# Mutating a nanobody against a DUF7683 protein

The target is a DUF7683 domain-containing protein from Cytophagales.

Target sequence: MNIHPFSEVERYIRFFEKERDQFMTGEILLESVQLVDLLKLIPEEEYKDDFLLFNCYELNEKRLEFLAKLLNKEIPYDLRKYKYYLEANSK

Starting nanobody, numbered sequentially rather than by an antibody scheme: EVQLVESGGGLVQTGGSLRLSCTASGSISSLVPVGWYRQVPGTQYELVAGILPSGRLSYEDSVKGRFTISRDNAKNTLYLQMNSLKPEDTGMYYCAGVSNDDIYGSWGQGTQVTVSS

The predicted pose of the binder on its target:
């Protein structure tokens, strides 16, 4: 078993009101989503050397719908009110 | 599952060189992308270098021109050649990669690099 500093990384959809974007409105934990699938979501030209996706990546409608399919659930979103991001935390 | 083991770290003077090695329990070529991360004391984890799915090499700006990532499939080894080392390169260096079987990616336990002034 490899023990490494990122073994407890949690990944989220985080969203912020467009008019008050310095405050997080909410988050959705991405349980059981594989990194290899997230790398299909964020193109190589965007993530570059961040191939473990630790930076923040904006989620448009297509990216949110891709995540909904990966999770096999409906993810309600409102792109008129909110900005959405793929984010990671270490625990 | 792929296990990764780093080696080649150590203490070196400013301006010196080190070569880090990473071996895999399976084939290193099955990890795409694959590369190196580091943690410099007192800072967040930093991306250093990677071999991307297209085969393109990518480097963090602060190491570009000084560090070279390479892979030798015959020896099943990923390398990081580090030249012109600076005290700010001091940190724990991790080999990391992505395979289809791994929710979080595959990671080594790290090898320490210490650059004295």
């Amino acid at each position: 078993m490899n023990i490494h500093p990122f073994s407890e990384v949690e990944r989220y959809i985080r969203f912020f009101e467009k008019e008050r974007d310095q405050f997080m409105t909410g988050e959705i934990l991405l349980e059981s989503v594989q990194l290899v699938d997230l790398l299909k979501l964020i193109p190589e030209e965007e993530y570059k050397d961040d191939f473990l996706l630790f930076n923040c990546y904006e989620l448009n409608e297509k990216r949110l719908e891709f995540l909904a399919k990966l999770l096999n659930k409906e993810i309600p979103y409102d792109l008129r009110k909110y900005k959405y991001y793929l984010e990671a935390n270490s625990k | 599952e792929v296990q990764l083991v780093e080696s080649g770290g150590g203490l070196v003077q400013t301006g010196g060189s080190l070569r880090l090695s990473c071996t895999a329990s399976g084939s290193i070529s099955s990890l795409v992308p694959v590369g190196w991360y580091r943690q410099v004391p007192g800072t967040q984890y930093e991306l250093v270098a990677g071999i991307l799915p297209s085969g393109r090499l990518s480097y963090e700006d602060s190491v570009k021109g000084r560090f070279t990532i390479s892979r030798d499939n015959a020896k099943n080894t990923l390398y990081l050649q580090m030249n012109s080392l600076k005290p700010e390169d001091t940190g724990m260096y991790y080999c990391a990669g992505v395979s289809n079987d791994d929710i979080y990616g595959s990671w080594g336990q790290g090898t320490q690099v210490t650059v004295s002034s």

All structures and mutation effects here are computed predictions, not measurements.

## Trial 1: V34I + L52V + G105V

The starting binder, our first reference, has no reliable modelled placement, so its contacts are unknown. Do these aliphatic substitutions, one in each binding loop (CDR), compromise predicted binding?

Result: Yes, they compromise it. The placement stays uncertain, leaving no contacts to explain why.

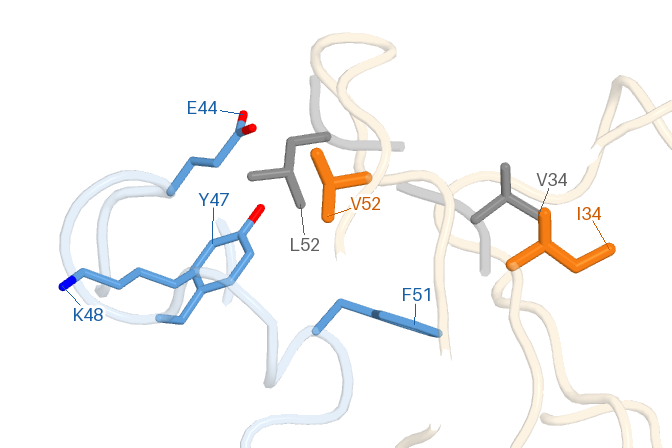
Binder L52V and V34I, old side chains gray and new ones orange, with target E44, Y47, K48 and F51 in blue. In every panel, a dashed line is a polar contact in that particular model; the text goes by what most predictions agree on, which may be fewer bonds.

## Trial 2: Y59I + V98L

Is removing an aromatic ring from CDR2 and lengthening a CDR3 valine likely to make the binder stickier?

Result: No, likely less sticky. Its position on the target remains unresolved.

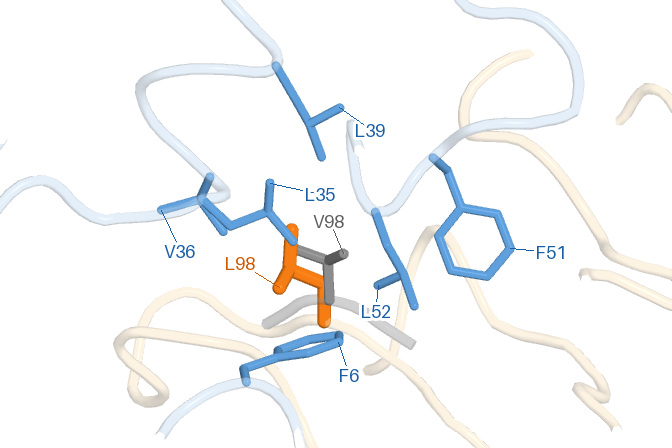
Binder V98L with target F6, L35, V36, L39, F51 and L52.

## Trial 3: V34M + S58K

Is a variant with flexible methionine in CDR1 and positive lysine in CDR2 predicted to improve on the reference?

Result: No, it is a step backward, with no dependable structure to interpret.

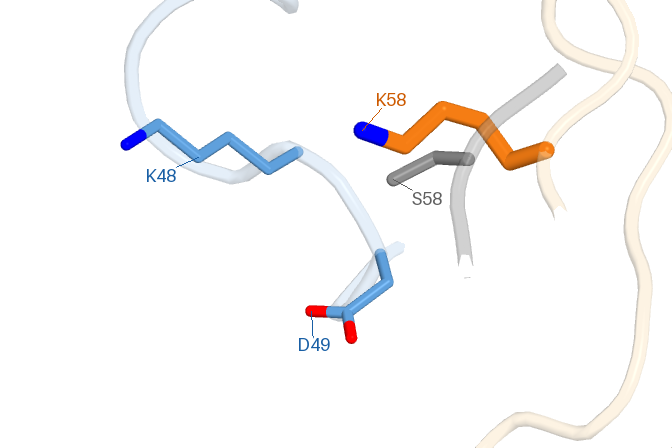
Binder S58K with target K48 and D49.

## Trial 4: S54Y + G97W + S99F

Three small residues in CDR2 and CDR3 become aromatic. Does this leave predicted binding unchanged?

Result: No, predicted binding goes down. The added bulk yields no clear interface.

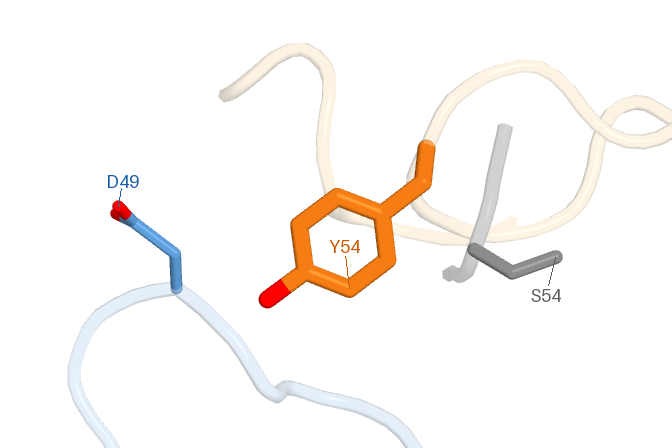
Binder S54Y with target D49, the old binder overlaid on the new pose.

## Trial 5: G50K + S58Q

How does predicted affinity change when CDR2 gains two long polar side chains?

Result: Predicted affinity falls, for reasons the uncertain placement cannot reveal. The starting design remains the reference.

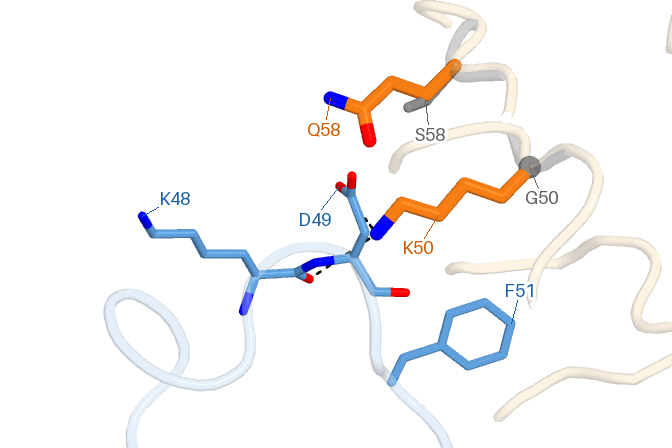
Binder G50K and S58Q with target K48, D49 and F51, the old binder overlaid on the new pose.

## Trial 6: P33N + S58H + G105A

CDR1 trades proline for asparagine, CDR2 gains a histidine ring, and CDR3 gains a methyl group. Does this sacrifice predicted binding strength?

Result: No, predicted strength improves greatly, and this becomes the reference.

A defined interface emerges. Binder N33 rests against target Y47 and F51, hydrogen-bonding to Y47 and the backbone of F51, which proline's side chain cannot do. Binder H58 meets target D49, and binder A105 sits against target L52. Each contact plausibly helps, but the three mutations share the credit.

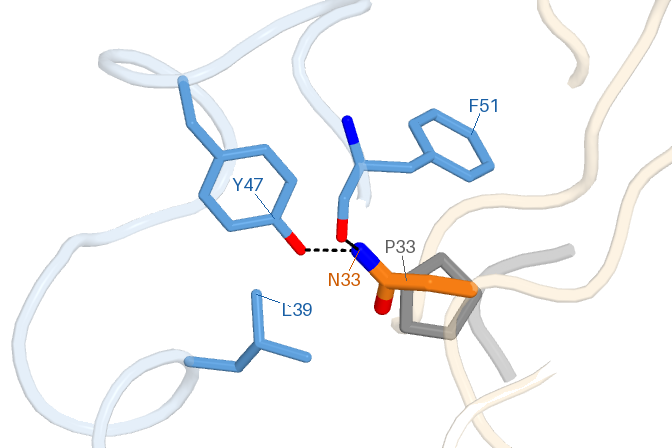
Binder P33N with target L39, Y47 and F51.

## Trial 7: L52M + V98Y + Y104F

In CDR2, binder L52 contacts target E44 and F51. In CDR3, V98 nestles against target L35, V36 and L39, and Y104 against target S7 and V9. Do these replacements compromise predicted binding?

Result: Yes, severely, and the placement becomes unreliable. Tyrosine may be too large for valine's hydrophobic patch, though either other mutation could contribute.

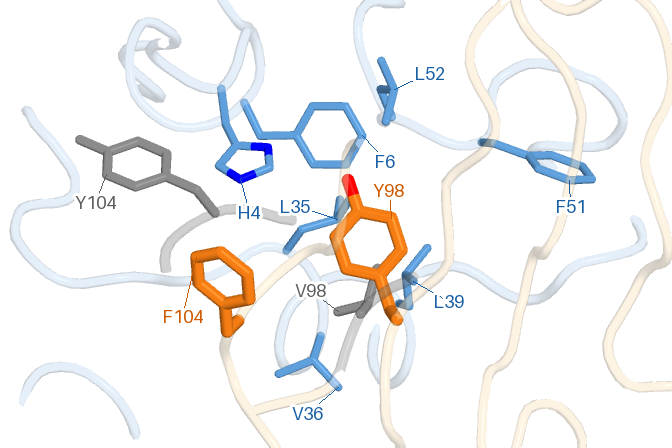
Binder V98Y and Y104F with target residues including L35, V36 and L39.

## Trial 8: S54F + D101R + D102G

CDR2's S54 hydrogen-bonds to target E44. In CDR3, D101 grazes target Q34, and D102 pairs its backbone with that of target L35. Are these mutations likely to make the binder stickier?

Result: No, likely far less sticky, with no trustworthy placement. Losing serine's hydroxyl, a good partner for glutamate, is one possible cause.

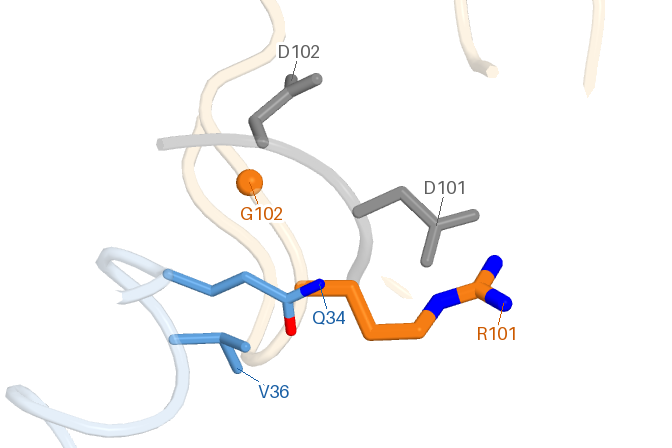
Binder D102G and D101R overlaid on the earlier pose, with target Q34 and V36.

## Trial 9: S54G + Y104K

The binder loses its hydroxyl beside target E44 and trades the ring against target S7 and V9 for lysine. Is this predicted to be an improvement?

Result: No, it is a large step backward, and the interface is no longer defined. Either loss could be responsible.

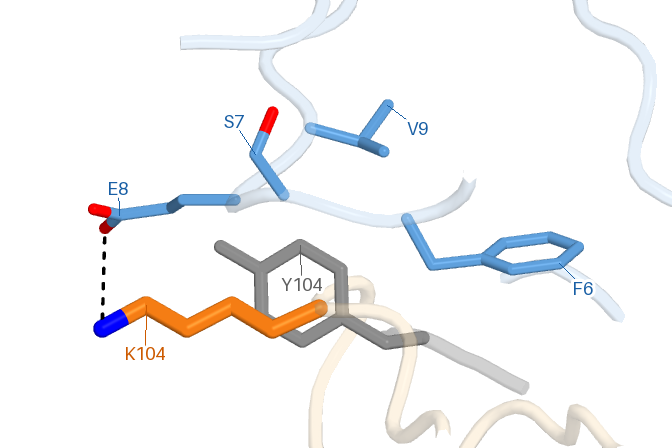
Binder Y104K with target F6, S7, E8 and V9.

## Trial 10: G50W + H58S

In CDR2, G50 brushes target F51 and H58 contacts target D49. Does enlarging one and shrinking the other leave predicted binding unchanged?

Result: No, predicted binding drops sharply, and the placement turns uncertain. Tryptophan may crowd target F51, although losing histidine may also matter.

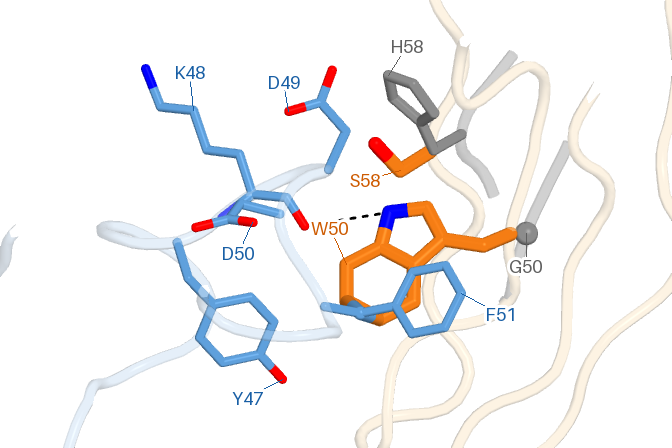
Binder G50W and H58S with target Y47 through F51.

## Trial 11: V32E + G50I

CDR1's V32 lightly contacts target V36 and L39, while binder G50 borders target F51. How does predicted affinity respond to charge at the first position and bulk at the second?

Result: Predicted affinity falls steeply, with no settled placement. An acid beside hydrophobic residues and crowding at binder position 50 are both plausible causes.

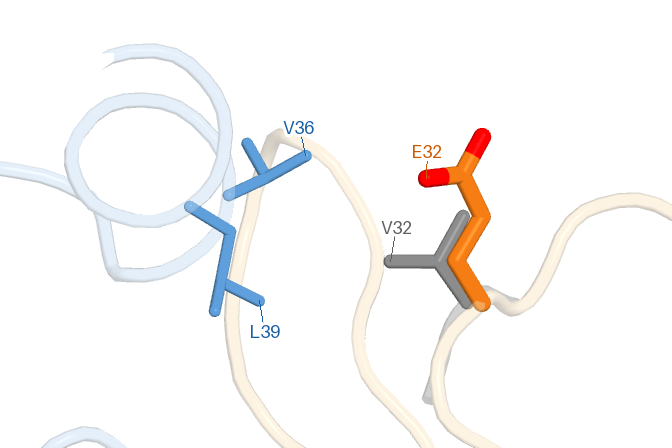
Binder V32E overlaid on the earlier pose, with target V36 and L39.

## Trial 12: D101G

Binder D101 only skims target Q34. Does removing this CDR3 side chain sacrifice predicted binding strength?

Result: No, predicted strength improves, and D101G joins the reference.

Binder G101 makes a backbone hydrogen bond to target Q34, perhaps because glycine lets the loop bend into position. Elsewhere, binder Y45 gains a hydrogen bond to target H4 and binder H58 reaches target F51, while binder N33 loses its packing against target Y47.

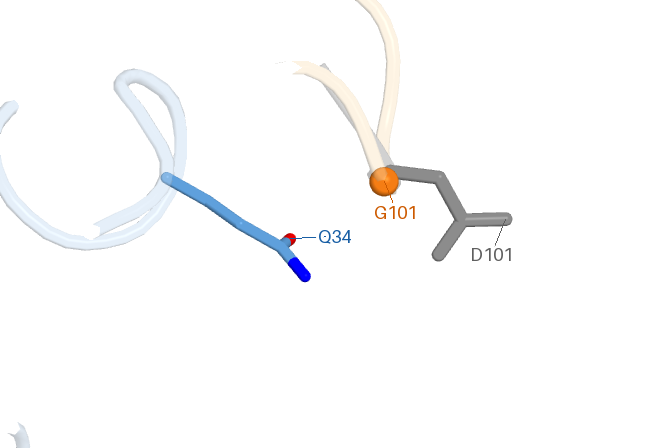
Binder D101G with target Q34.

## Trial 13: D102A + Y104Q

Binder D102 bonds backbone to backbone with target L35, and binder Y104 now lies against target E8 and V9. Do these CDR3 mutations compromise predicted binding?

Result: No, they improve it, and both are carried forward.

Binder A102 keeps the backbone bond, so that bond does not need the acid. Binder Q104 lies along target S7, E8 and V9 and hydrogen-bonds to V9's backbone. Its flexible amide may suit this stretch, though neither mutation is tested alone. In the framework, binder G108 replaces Y45 as the hydrogen-bond partner of target H4.

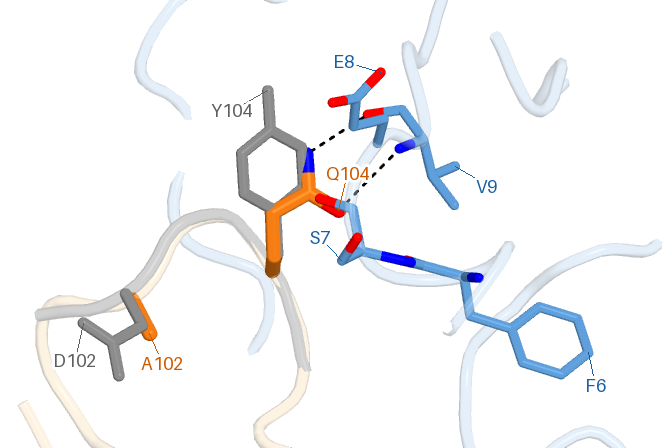
Binder Y104Q and D102A with target F6, S7, E8 and V9.

## Trial 14: A102R

Binder A102 holds target L35 through its backbone. Is a long, positive arginine here likely to make the binder stickier?

Result: No, likely much less sticky. Binder R102 loses the bond and finds no lasting partner, while neighbouring I103 loses contact with target S32. Arginine probably disturbs the loop: even a backbone bond can depend on the side chain attached.

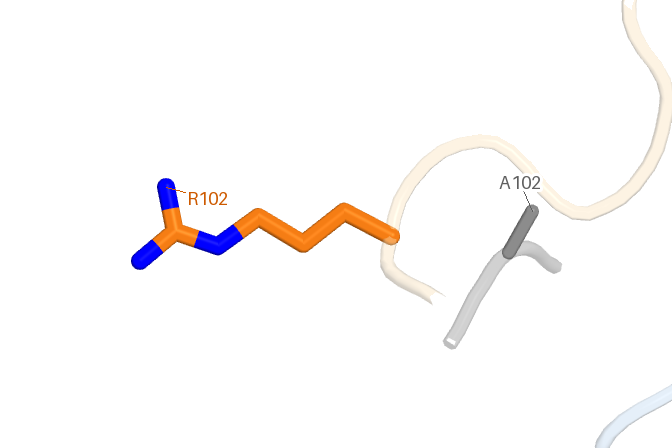
Binder A102R, the old binder overlaid on the new pose, with no target residue close enough to draw.

## Trial 15: H58S + A102S + Q104G

Binder H58 contacts target D49 and F51, while CDR3's A102 and Q104 bond to the backbones of target L35 and V9, respectively. Are three small replacements predicted to improve on the reference?

Result: No, they are a step backward. Binder S58 keeps only target F51, and binder S102 and G104 make just glancing contacts. Binder I103 takes over the backbone bond to target L35, which may soften the loss.

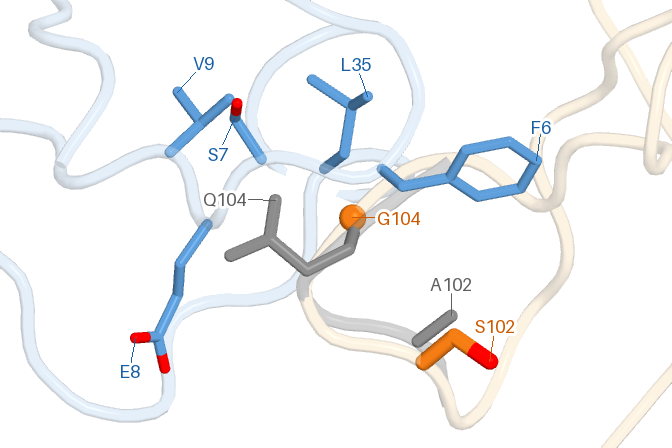
Binder Q104G and A102S with target F6 through V9 and L35.

## Trial 16: P53G

CDR2's P53 has only faint contact with target E44 and Y47. Does glycine leave predicted binding unchanged?

Result: No, predicted binding goes down. Binder G53 still grazes target E44, so local contacts explain little. Proline's rigidity may help position its neighbours, binder L52 and S54.

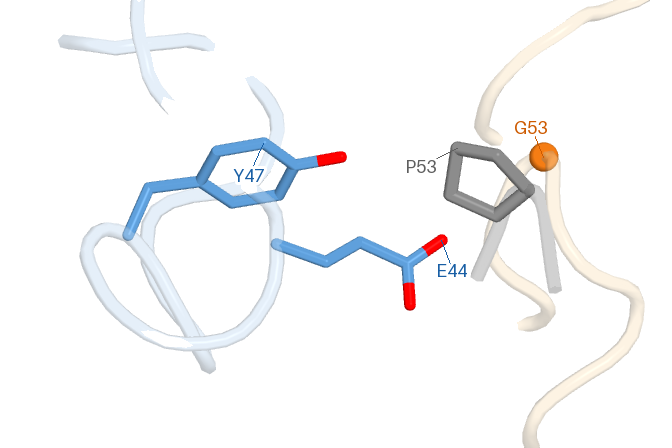
Binder P53G with target E44 and Y47.

## Trial 17: I51L + L52D + G101K

In CDR2, I51 brushes target F51 and L52 presses against target E44, Y47 and F51. Binder G101 bonds to target Q34. What happens to predicted affinity when all three change?

Result: Predicted affinity falls sharply. Binder D52 loses target Y47 and puts a negative charge near target E44, suggesting repulsion. Binder K101 also loses the hydrogen bond to target Q34, while binder L51 keeps its light contact.

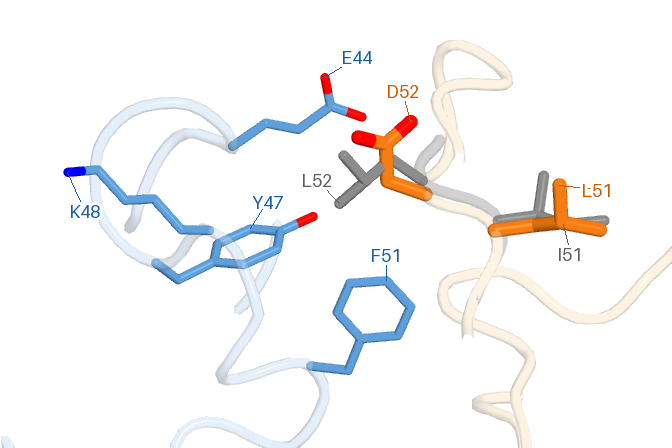
Binder L52D and I51L with target E44, Y47, K48 and F51.

## Trial 18: H58R

Binder H58 leans on target D49 and F51. Does arginine sacrifice predicted binding strength?

Result: No, predicted strength is roughly preserved, and the reference keeps histidine. Binder R58 forms a salt bridge with target D49 and retains target F51. Contacts lost at target H4 and S7, or the cost of stripping water from the charges, may offset the bridge.

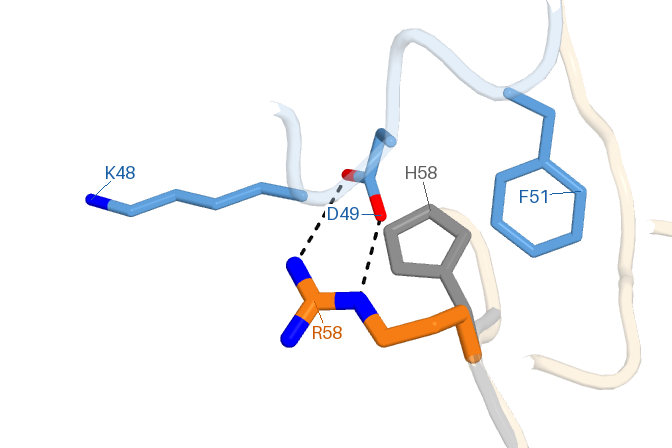
Binder H58R with target K48, D49 and F51.

## Trial 19: V32T

CDR1's V32 sits at the edge of target V36 and L39. Does similarly shaped but polar threonine compromise predicted binding?

Result: No, it about matches the reference, which keeps valine. The same light contacts persist, suggesting that this position tolerates a hydroxyl.

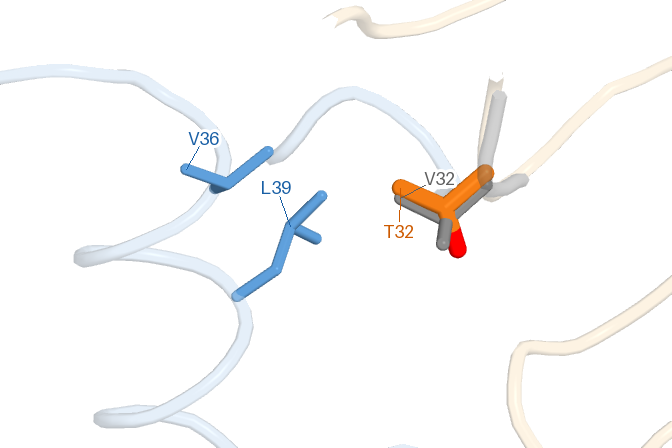
Binder V32T with target V36 and L39.

## The final design: P33N + S58H + D101G + D102A + Y104Q + G105A

The best design comes from trial 13. It is predicted to bind far better than the start, with moderate confidence in the modelled interface.

Final sequence: EVQLVESGGGLVQTGGSLRLSCTASGSISSLVNVGWYRQVPGTQYELVAGILPSGRLHYEDSVKGRFTISRDNAKNTLYLQMNSLKPEDTGMYYCAGVSNGAIQASWGQGTQVTVSS

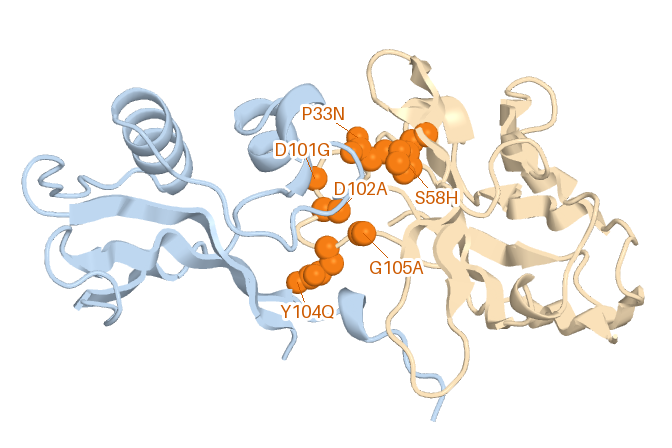
The final complex, target pale blue and binder pale orange, with side chains that differ from the start as orange spheres.

## What this target wants from a binder

Around target E44, Y47, D49 and F51, the predictions favor hydrophobic packing bordered by polar partners. The binder supplies an amide at N33, a hydrophobe at L52, and histidine or arginine at 58. Its S54 hydroxyl and R56 salt bridge both engage target E44, and P53 may brace the loop.

In CDR3, they favor compact side chains and backbone hydrogen bonds. Binder V98 covers target L35, V36 and L39, and binder A105 meets target L52. Binder G101, A102 and the longer amide Q104 bond to target Q34, L35 and V9, respectively. Framework aromatics Y45, Y94 and W107 add packing along target H4 through F6.

The clearest binder changes to avoid, according to the predictions, are arginine at 102 and glycine at 53, each tested alone. Bulk at 50 or 98, acids at 32 or 52, and replacing S54 also look unfavorable, though that evidence comes only from combined mutations.